Scientist: The target is a Kazal-like domain-containing protein from Bacteroidota.
Target sequence: MLTRLIILSAMLVVASCQKDECKKRPKVSCGCTFQYNPVCGCNGETYGNPCMAKCDRITYTMGECI
Starting nanobody: QVQLVESGGGLVQTGGSLRLSCAASGRTFSINAYGWFRQAPGKEREFVSSIQWSGGPTFYANSVKGRFTISRDNAKNTVYLQMNSLKAEDTAVYYCAAEVPEEDDDGPEYAINYWGQGTQVTVSS

In silico complex, binder last:
Amino acid sequence: MLTRLIILSAMLVVASCQKDECKKRPKVSCGCTFQYNPVCGCNGETYGNPCMAKCDRITYTMGECI
Amino acid sequence: QVQLVESGGGLVQTGGSLRLSCAASGRTFSINAYGWFRQAPGKEREFVSSIQWSGGPTFYANSVKGRFTISRDNAKNTVYLQMNSLKAEDTAVYYCAAEVPEEDDDGPEYAINYWGQGTQVTVSS
């Protein structure tokens, strides 16, 4: 019984993606599929999938930006 | 290997409609998907929409859902972006892109991308 209550309280803390140096640095010759699996870049932009953010060297979290 | 030419851009009033075309030539049978991207002045290029070759799923950025429709015409090797209910924030250069399978074993999410030169869309008040 006690273990069920602990799991619910742990999900609210998500480290924000705050970096002074969140800039696009596009890789040379980096291409992606156009498969949709959106991510939110540290620059506040939604990318279509992780590959697109990686090709711009943008750190990201899974899911669309809100 | 693949060439893409966009057309149909222009000046349009807020609330208006515009249809972009992207004509593909070259090794068009190798294309797995098409995409539309846009870049506004002073901003980064962003994903707008994509369509798979098989006529399967279409995808849209949240900012355009319900207003833009991607489609294709197999006989003409052409992909379209129908843009309705246009807003000032839709002002950008629109780029057509093609996804072609990569022969290297870099992973299933990577591919070769080909890009058009872009077509200007301007939405005025």
């Amino acid at each position: 019984m006690l273990t069920r209550l602990i799991i619910l309280s742990a999900m609210l803390v998500v480290a924000s993606c705050q970096k002074d140096e969140c800039k696009k640095r596009p890789k040379v010759s980096c291409g992606c599929t156009f498969q949709y699996n959106p991510v939110c870049g540290c620059n506040g932009e939604t990318y279509g999938n992780p590959c697109m953010a990686k090709c711009d060297r943008i750190t990201y979290t899974m899911g669309e930006c809100i | 290997q693949v060439q893409l030419v966009e057309s149909g851009g222009g000046l349009v009033q807020t609330g208006g409609s515009l249809r972009l075309s992207c004509a593909a030539s070259g090794r068009t049978f190798s294309i797995n998907a098409y995409g539309w991207f846009r870049q506004a002045p002073g901003k980064e290029r962003e994903f707008v929409s994509s369509i798979q070759w098989s006529g399967g799923p279409t995808f849209y950025a949240n900012s355009v859902k319900g207003r833009f429709t991607i489609s294709r015409d197999n006989a003409k090797n052409t992909v379209y972006l129908q843009m309705n209910s246009l807003k000032a924030e839709d002002t950008a250069v629109y780029y057509c892109a093609a996804e072609v399978p990569e022969e290297d074993d870099d992973g299933p999410e990577y591919a070769i991308n080909y890009w058009g030169q872009g077509t200007q869309v301007t939405v005025s008040s």
Every structure and binding effect we discuss is computed rather than measured: plausible, perhaps, but only a prediction.
Counting residues straight along each chain, the first mutant carries Q52E in CDR2 and A111I in CDR3. Is this pair of edits likely to strengthen binding?

Colleague: In the starting design, the binder's Q52 only grazes the target's F34 and Q35. A111 packs on the target's T33 and pairs backbone to backbone with G31. The prediction is yes, likely stronger, so both edits are carried forward. I111 now packs on the target's G31 and C32, while E52 still just brushes Q35. Some contacts from the neighbouring E109 and Y110 disappear, so the gain comes despite losses. A larger nonpolar side chain at 111 may cover more of the target's loop, but the two edits arrive together and can't be credited separately.

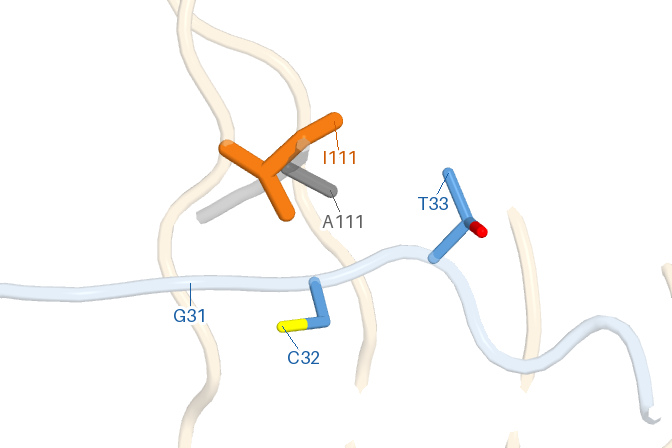
Close-up of A111I, with the old side chain gray, the new one orange and the target's G31, C32 and T33 blue. In every panel, a dashed line is a polar contact in that particular model; only those that persist from model to model count as bonds in the text.

Scientist: Next, S50G in CDR2 with I111Y in CDR3. Is this mutant predicted to be a worse binder than the working design?

Colleague: S50 packs on the target's F34, and its side chain hydrogen-bonds to that residue's backbone. I111 has the G31 and C32 contacts we just described. Yes, it is predicted to bind much worse, and the working design stays as it was. The model finds no placement for this mutant that can be trusted, so there are no new contacts to read. Glycine has no side chain with which to keep the serine's hydrogen bond, which probably hurts. How much the bulkier, more polar tyrosine adds is unknown.

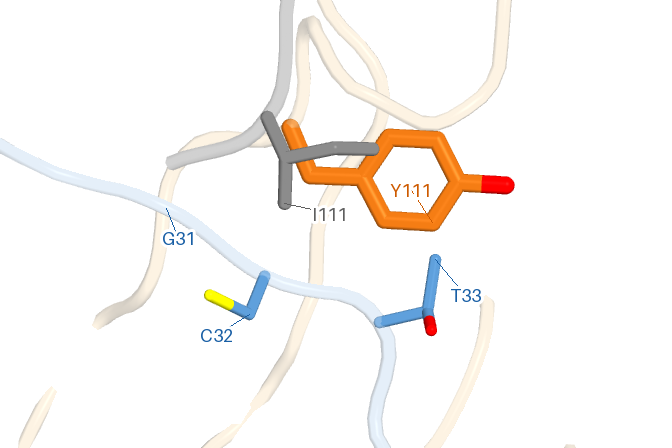
Close-up of I111Y, with the target's G31, C32 and T33.

Scientist: What about A33Y in CDR1 together with I111H in CDR3: gain, loss or no change?

Colleague: A33 makes slight contact with the target's F34, and I111 packs on G31 and C32. A large loss is predicted, and neither edit is kept. Again the docked arrangement is too uncertain to describe. One edit puts a big ring where there was a tiny side chain, and the other swaps a nonpolar side chain for a polar one. Either could be harmful, and this mutant doesn't separate them.

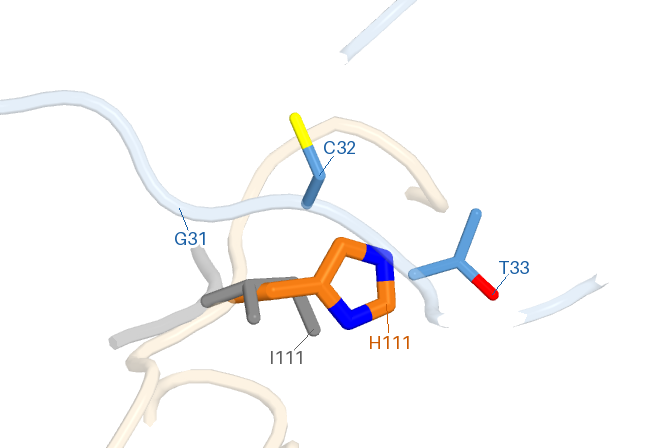
Close-up of I111H, with the target's G31, C32 and T33.

Scientist: Now two CDR2 edits, S54K and P57I. Are they favourable or unfavourable for binding?

Colleague: Neither S54 nor P57 has a lasting contact with the target. Even so, the pair is predicted to be favourable, and both edits join the working design. K54 and I57 don't reach the target steadily either, so the contacts offer no explanation. It's a computed improvement without a visible cause.

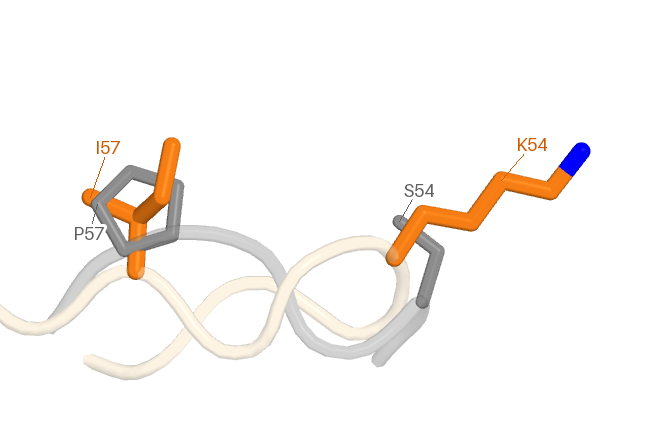
Close-up of S54K and P57I, with no target residue near enough to be drawn.

Scientist: Staying in CDR3, take A97F and A98Y. Is that mutant predicted to bind more strongly?

Colleague: A97 packs on the target's F34, and A98 touches the same residue lightly. No, the edits probably weaken binding, and by a lot, so the alanines stay. The modelled complex loses its definition, leaving no reliable contacts for F97 or Y98. Both edits replace a very small side chain with a large aromatic one, and there may simply be too little room beside the target's F34.

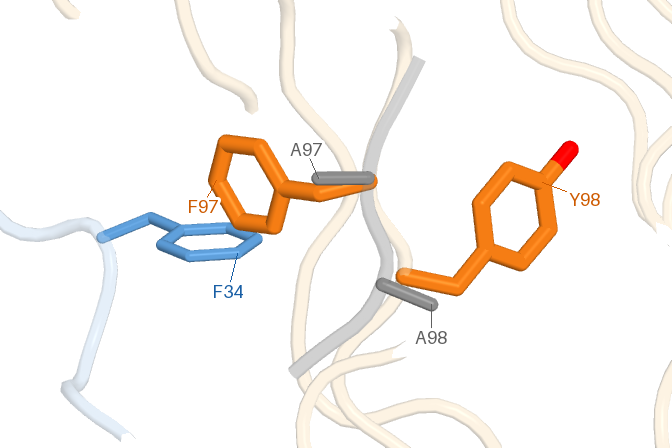
Close-up of A97F and A98Y, with the mutant laid onto the earlier design's pose and the target's F34 shown.

Scientist: A broader mutant has G35M in CDR1, plus A97W, E99Y and N113V in CDR3. Is it predicted to be a worse binder than the working design?

Colleague: G35 lies lightly against the target's F34, and A97 packs on it. E99 packs on T33 and F34, and its side chain hydrogen-bonds to F34's backbone. N113 packs on G31 and F34, and its side chain hydrogen-bonds to C32's backbone. Yes, the mutant is expected to bind far worse, and none of the four edits is adopted. No dependable pose remains. Valine's side chain can't hydrogen-bond, so the link from 113 would go, but four edits at once hide each one's share.

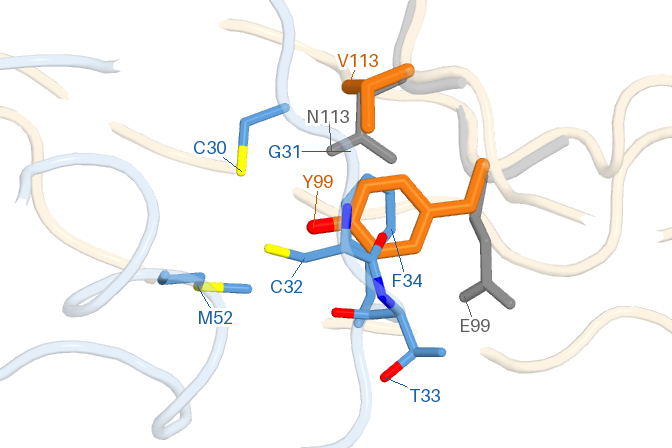
Close-up of E99Y and N113V, laid onto the earlier design's pose, with the target's C30, G31, C32, T33, F34 and M52.

Scientist: Then Y34F in CDR1, F59K in CDR2, and A97L and I111P in CDR3. Gain, loss or no change?

Colleague: The binder's Y34 meets the target's F34 only slightly. F59 packs on Q35 and Y36, A97 on F34, and I111 on G31, C32 and T33. The prediction is a heavy loss, so the working design is unchanged. The model can't settle where this mutant sits. F59K gives up an aromatic ring beside the target's Y36 for a charged chain, a plausible contributor, though the other edits could matter as much.

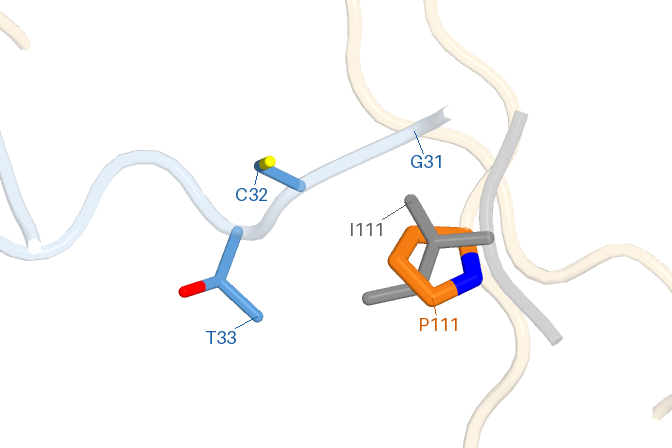
Close-up of I111P, laid onto the earlier design's pose, with the target's G31, C32 and T33.

Scientist: F29D and S30G in CDR1, with P101I and D105E in CDR3. Favourable or unfavourable?

Colleague: None of those four residues keeps a steady contact with the target. Neither, by the prediction: the mutant looks about neutral, and the edits aren't carried forward. The replacements don't gain a steady contact either. That fits positions lying away from the interface, where even a change from phenylalanine to a charged aspartate seems to cost little.

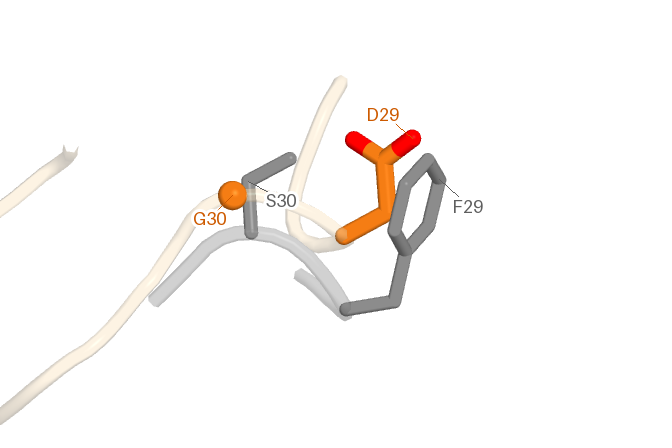
Close-up of F29D and S30G, with no target residue near enough to be drawn.

Scientist: Next come A33V in CDR1, F59S in CDR2, and A97V and N113Y in CDR3. Are these edits likely to strengthen binding?

Colleague: A33 brushes the target's F34 and A97 packs on it, while F59 packs on Q35 and Y36. N113 packs on G31 and F34 and hydrogen-bonds to C32's backbone. No, binding is probably weakened severely, and all four positions stay as they were. There is no credible new pose. Serine is small and lacks the aromatic ring that F59 packs on the target, so some packing is probably lost there, but the blame can't be divided.

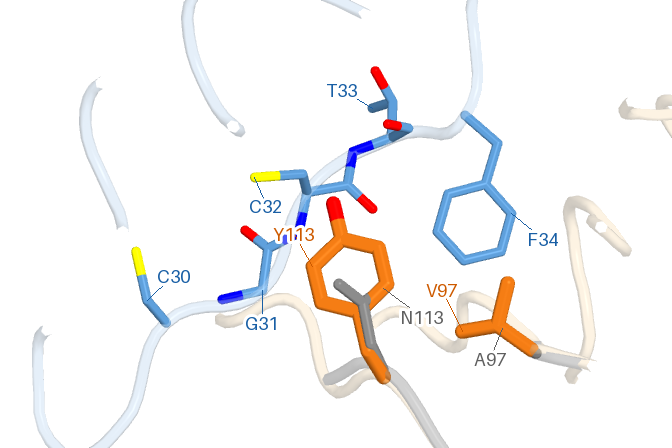
Close-up of N113Y and A97V, laid onto the earlier design's pose, with the target's C30, G31, C32, T33 and F34.

Scientist: And G35L in CDR1, S50L in CDR2, I111A and N113A in CDR3. Is this predicted to be a worse binder than the working design?

Colleague: G35 makes a faint contact with the target's F34. S50 and N113 each use a side chain to hydrogen-bond to the target's backbone, at F34 and C32 respectively. I111 packs on G31, C32 and T33. Yes, much worse according to the prediction, and the edits are dropped. The model gives no firm position for the mutant. Neither leucine nor alanine can hydrogen-bond through its side chain, so both of those links would vanish, which is a likely part of the damage.

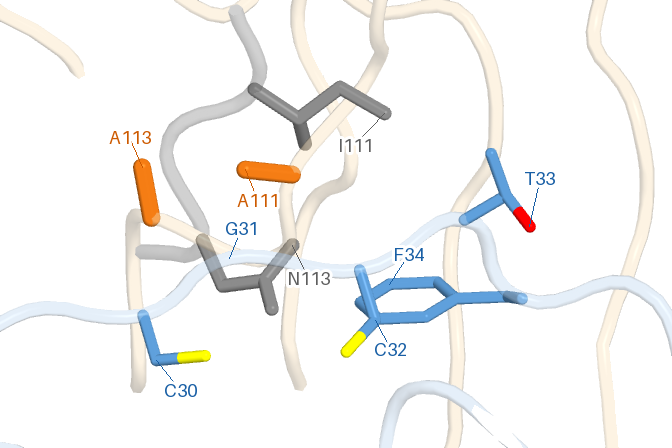
Close-up of N113A and I111A, laid onto the earlier design's pose, with the target's C30, G31, C32, T33 and F34.

Scientist: A smaller mutant in CDR1: F29D and Y34F. Gain, loss or no change?

Colleague: F29 has no steady target contact, and the binder's Y34 only skims the target's F34. No real change is predicted, and the working design keeps both original residues. F34 on the binder still touches the target's F34 lightly. Phenylalanine keeps the aromatic ring and loses only tyrosine's hydroxyl, which apparently isn't needed here.

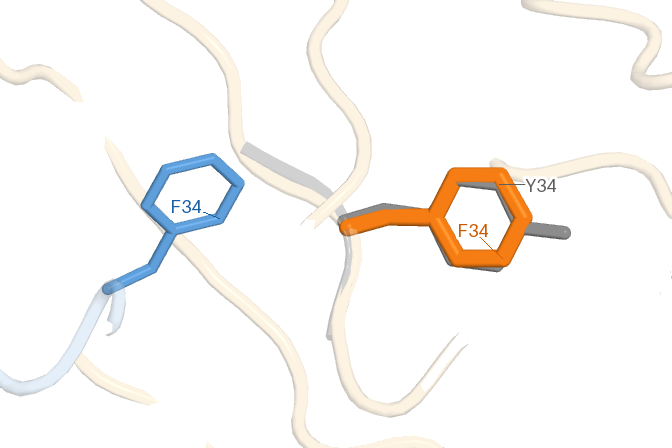
Close-up of Y34F, with the target's F34.

Scientist: Back to CDR3, with I111L and N113Y. Favourable or unfavourable for binding?

Colleague: I111 packs on G31, C32 and T33. N113 packs on G31 and F34 and hydrogen-bonds to C32's backbone. Strongly unfavourable, the model suggests, so isoleucine and asparagine remain. Once more there's no pose worth interpreting. Leucine is close to isoleucine in size and polarity, so the much bulkier tyrosine is the likelier problem, but that is an inference, since nothing tests I111L alone.

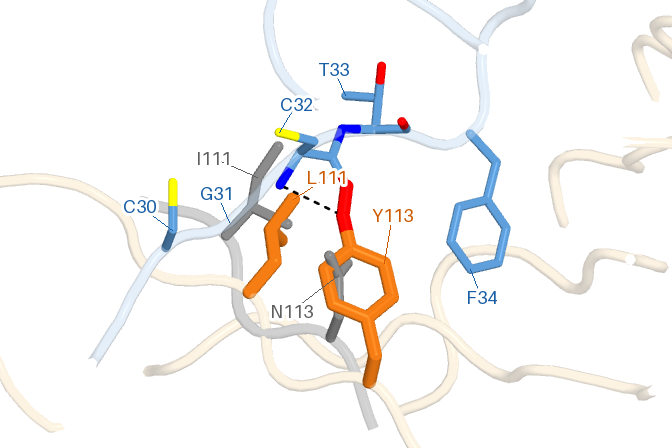
Close-up of N113Y and I111L, with the target's C30, G31, C32, T33 and F34.

Scientist: Two more CDR3 edits, P101I and D106Y. Do the predictions make this mutant a stronger binder?

Colleague: Neither P101 nor D106 holds a contact with the target. No, it's probably neutral, and neither edit is taken up. I101 and Y106 stay out of steady contact too. Elsewhere, the binder's A61 starts to pack on the target's Y36, but that small addition doesn't shift the predicted binding noticeably.

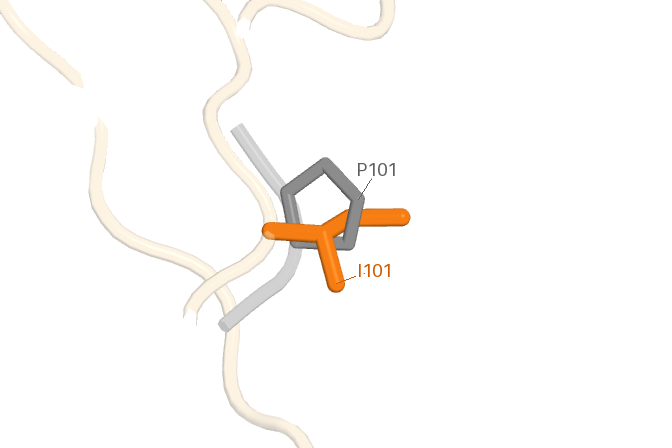
Close-up of P101I, with no target residue near enough to be drawn.

Scientist: Consider Y34L in CDR1, S50L and F59W in CDR2, and I111R in CDR3. Is it predicted to be a worse binder than the working design?

Colleague: Y34 barely meets the target's F34, while S50 packs on F34 and hydrogen-bonds to its backbone. F59 packs on Q35 and Y36, and I111 on G31, C32 and T33. Yes, far worse is the prediction, and nothing carries over. The mutant's placement is unresolved. S50L removes a hydrogen-bonding side chain, and I111R puts a charge where a nonpolar group was packed. Both are reasonable suspects, and F59W can't be judged in their company.

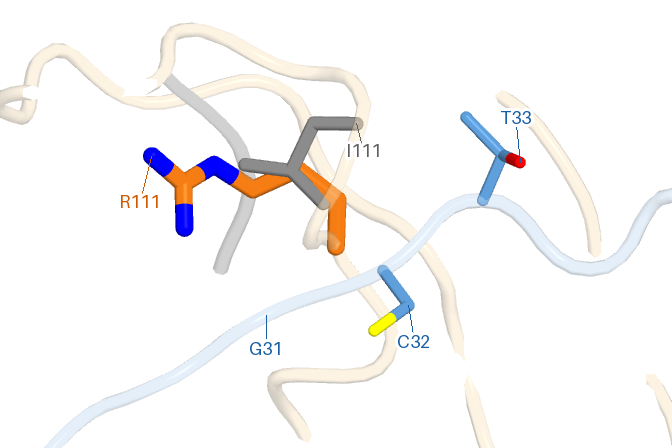
Close-up of I111R, laid onto the earlier design's pose, with the target's G31, C32 and T33.

Scientist: Now S30G and Y34F in CDR1, F59W in CDR2 and P101I in CDR3. Gain, loss or no change?

Colleague: S30 and P101 have no steady contact, and the binder's Y34 just grazes the target's F34. F59 packs on Q35 and Y36. A gain is predicted, and all four edits enter the working design. W59 packs on the same two target residues, although E52 loses a hydrogen bond to Q35. Tryptophan's larger aromatic surface may explain the improvement. S30G, Y34F and P101I each appeared earlier in mutants that came out neutral, which points towards W59 without proving it.

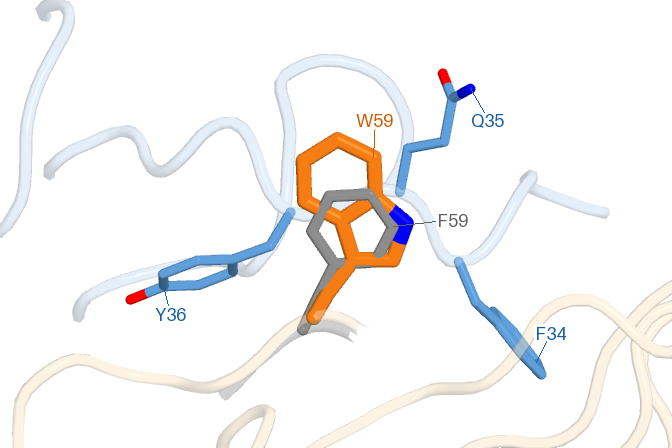
Close-up of F59W, with the target's F34, Q35 and Y36.

Scientist: What if W59F in CDR2 goes with I111K in CDR3? Favourable or unfavourable?

Colleague: W59 packs on Q35 and Y36, and I111 on G31 and C32. Very unfavourable, by the prediction, so both residues stay. This time the contacts can be read. F59 still packs on Q35 and Y36, and K111 packs on G31, C32 and T33. E52 regains its hydrogen bond to Q35, but E99 loses the one to F34's backbone. Earlier working designs carried F59 without such a collapse, so the charged lysine in a nonpolar contact is the likelier cause.

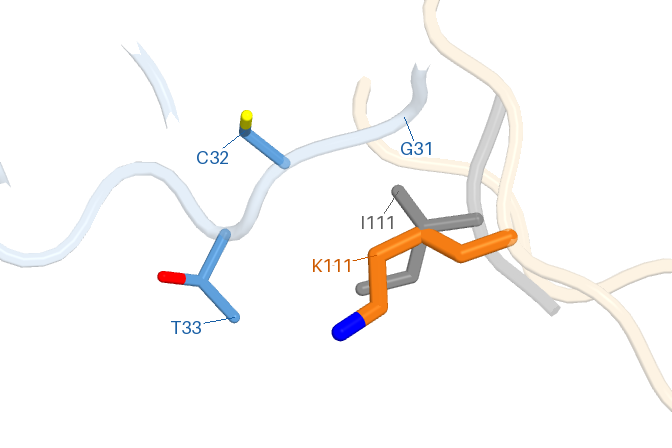
Close-up of I111K, with the target's G31, C32 and T33.

Scientist: Then P108S and I112V, both in CDR3. Are they likely to strengthen binding?

Colleague: P108 has no steady contact, and I112 only just touches the target's G31. No, the mutant is probably neutral, and the working design isn't altered. S108 gains nothing, and V112 loses even that faint touch. Valine is nonpolar like isoleucine and only slightly smaller, so a minimal effect is unsurprising.

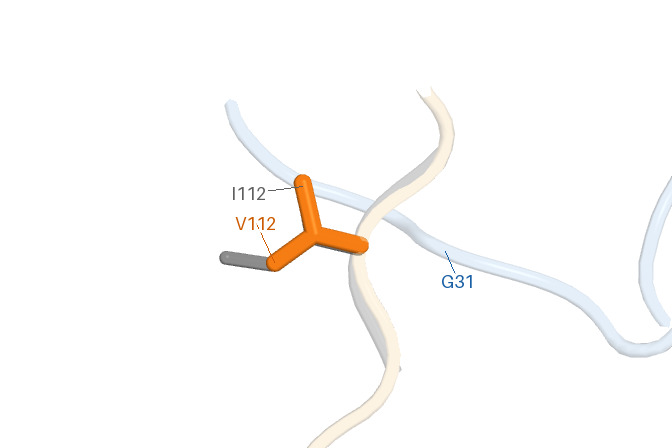
Close-up of I112V, with the target's G31.

Scientist: I57T and W59F in CDR2, with P108S and I111A in CDR3. Is this mutant predicted to be a worse binder than the working design?

Colleague: I57 and P108 have no steady contacts, W59 packs on Q35 and Y36, and I111 packs on G31 and C32. Yes, it is predicted to bind much worse, and none of the edits is kept. The model can't place the mutant with any assurance. P108S was just part of a neutral mutant, so it's an unlikely culprit. Both contact residues shrink, and the lost nonpolar surface may be what matters, though I57T can't be excluded.

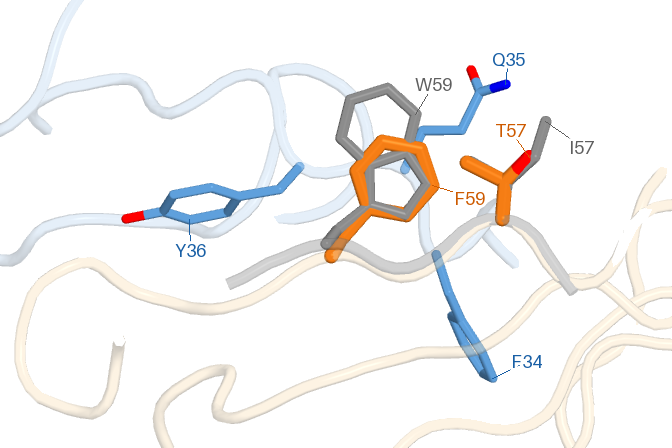
Close-up of W59F and I57T, with the target's F34, Q35 and Y36.

Scientist: And S50K in CDR2 with E99D in CDR3: gain, loss or no change?

Colleague: S50 and E99 both pack on the target's F34 and hydrogen-bond through their side chains to its backbone. E99 also packs on T33. A large loss is predicted, and the working design stands. No convincing pose emerges. Aspartate keeps the negative charge but is shorter, while lysine is far longer than serine and charged. Either change could upset the contacts around F34, and they aren't tested apart.

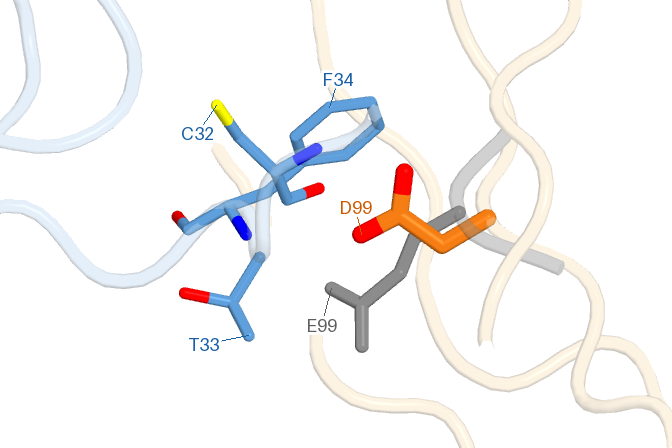
Close-up of E99D, laid onto the earlier design's pose, with the target's C32, T33 and F34.

Scientist: So which design is the overall best, and what does it look like?

Colleague: It's the one that took in S30G, Y34F, F59W and P101I, on top of Q52E, A111I, S54K and P57I. It is predicted to bind far better than the starting nanobody, with moderate confidence in the modelled interface.
Final design: QVQLVESGGGLVQTGGSLRLSCAASGRTFGINAFGWFRQAPGKEREFVSSIEWKGGITWYANSVKGRFTISRDNAKNTVYLQMNSLKAEDTAVYYCAAEVIEEDDDGPEYIINYWGQGTQVTVSS

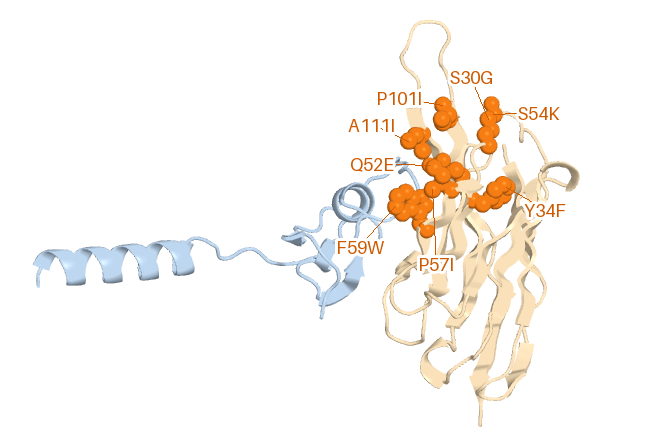
The whole final complex, with the target pale blue, the binder pale orange, and the side chains that differ from the start as orange spheres.

Scientist: What does this target want from a binder, then?

Colleague: The predictions favor a snug CDR3 and CDR2 around the target's loop from G31 to Y36. At 111 they favor isoleucine, a mid-sized nonpolar side chain packing on G31 and C32. Mutants with alanine, proline, tyrosine, histidine, lysine or arginine there all fall far behind, although each had other edits too. Leucine remains open, because it was only tried beside N113Y.

Three polar residues look worth keeping: S50 and E99, which hydrogen-bond to F34's backbone, and N113, which does the same to C32's. Every mutant that changes any of them is predicted to be much worse, but always with companion edits. Near F34, the predictions favor small residues: alanine at 33 and 97, glycine at 35. Larger replacements appear only in failing mutants, so that lesson is consistent rather than isolated.

At 59, keep an aromatic side chain for Q35 and Y36. Phenylalanine serves, and tryptophan may be better. Lysine and serine appear only in mutants that do badly. The framework contributes as well: F37 packs on F34 and M52, F47 on Y36 and G48, E44 forms a salt bridge with the target's K24, and N62 hydrogen-bonds to E64. Those were never varied, so their importance is inferred from contacts alone.

Positions 29, 30, 101, 105, 106, 108 and 112 seem tolerant of the changes tried. S54K and P57I remind us that a predicted gain can come without a contact to explain it. Above all, the predictions advise against bulk beside F34, charge at 111, and giving up the side chains that hydrogen-bond to the target's backbone.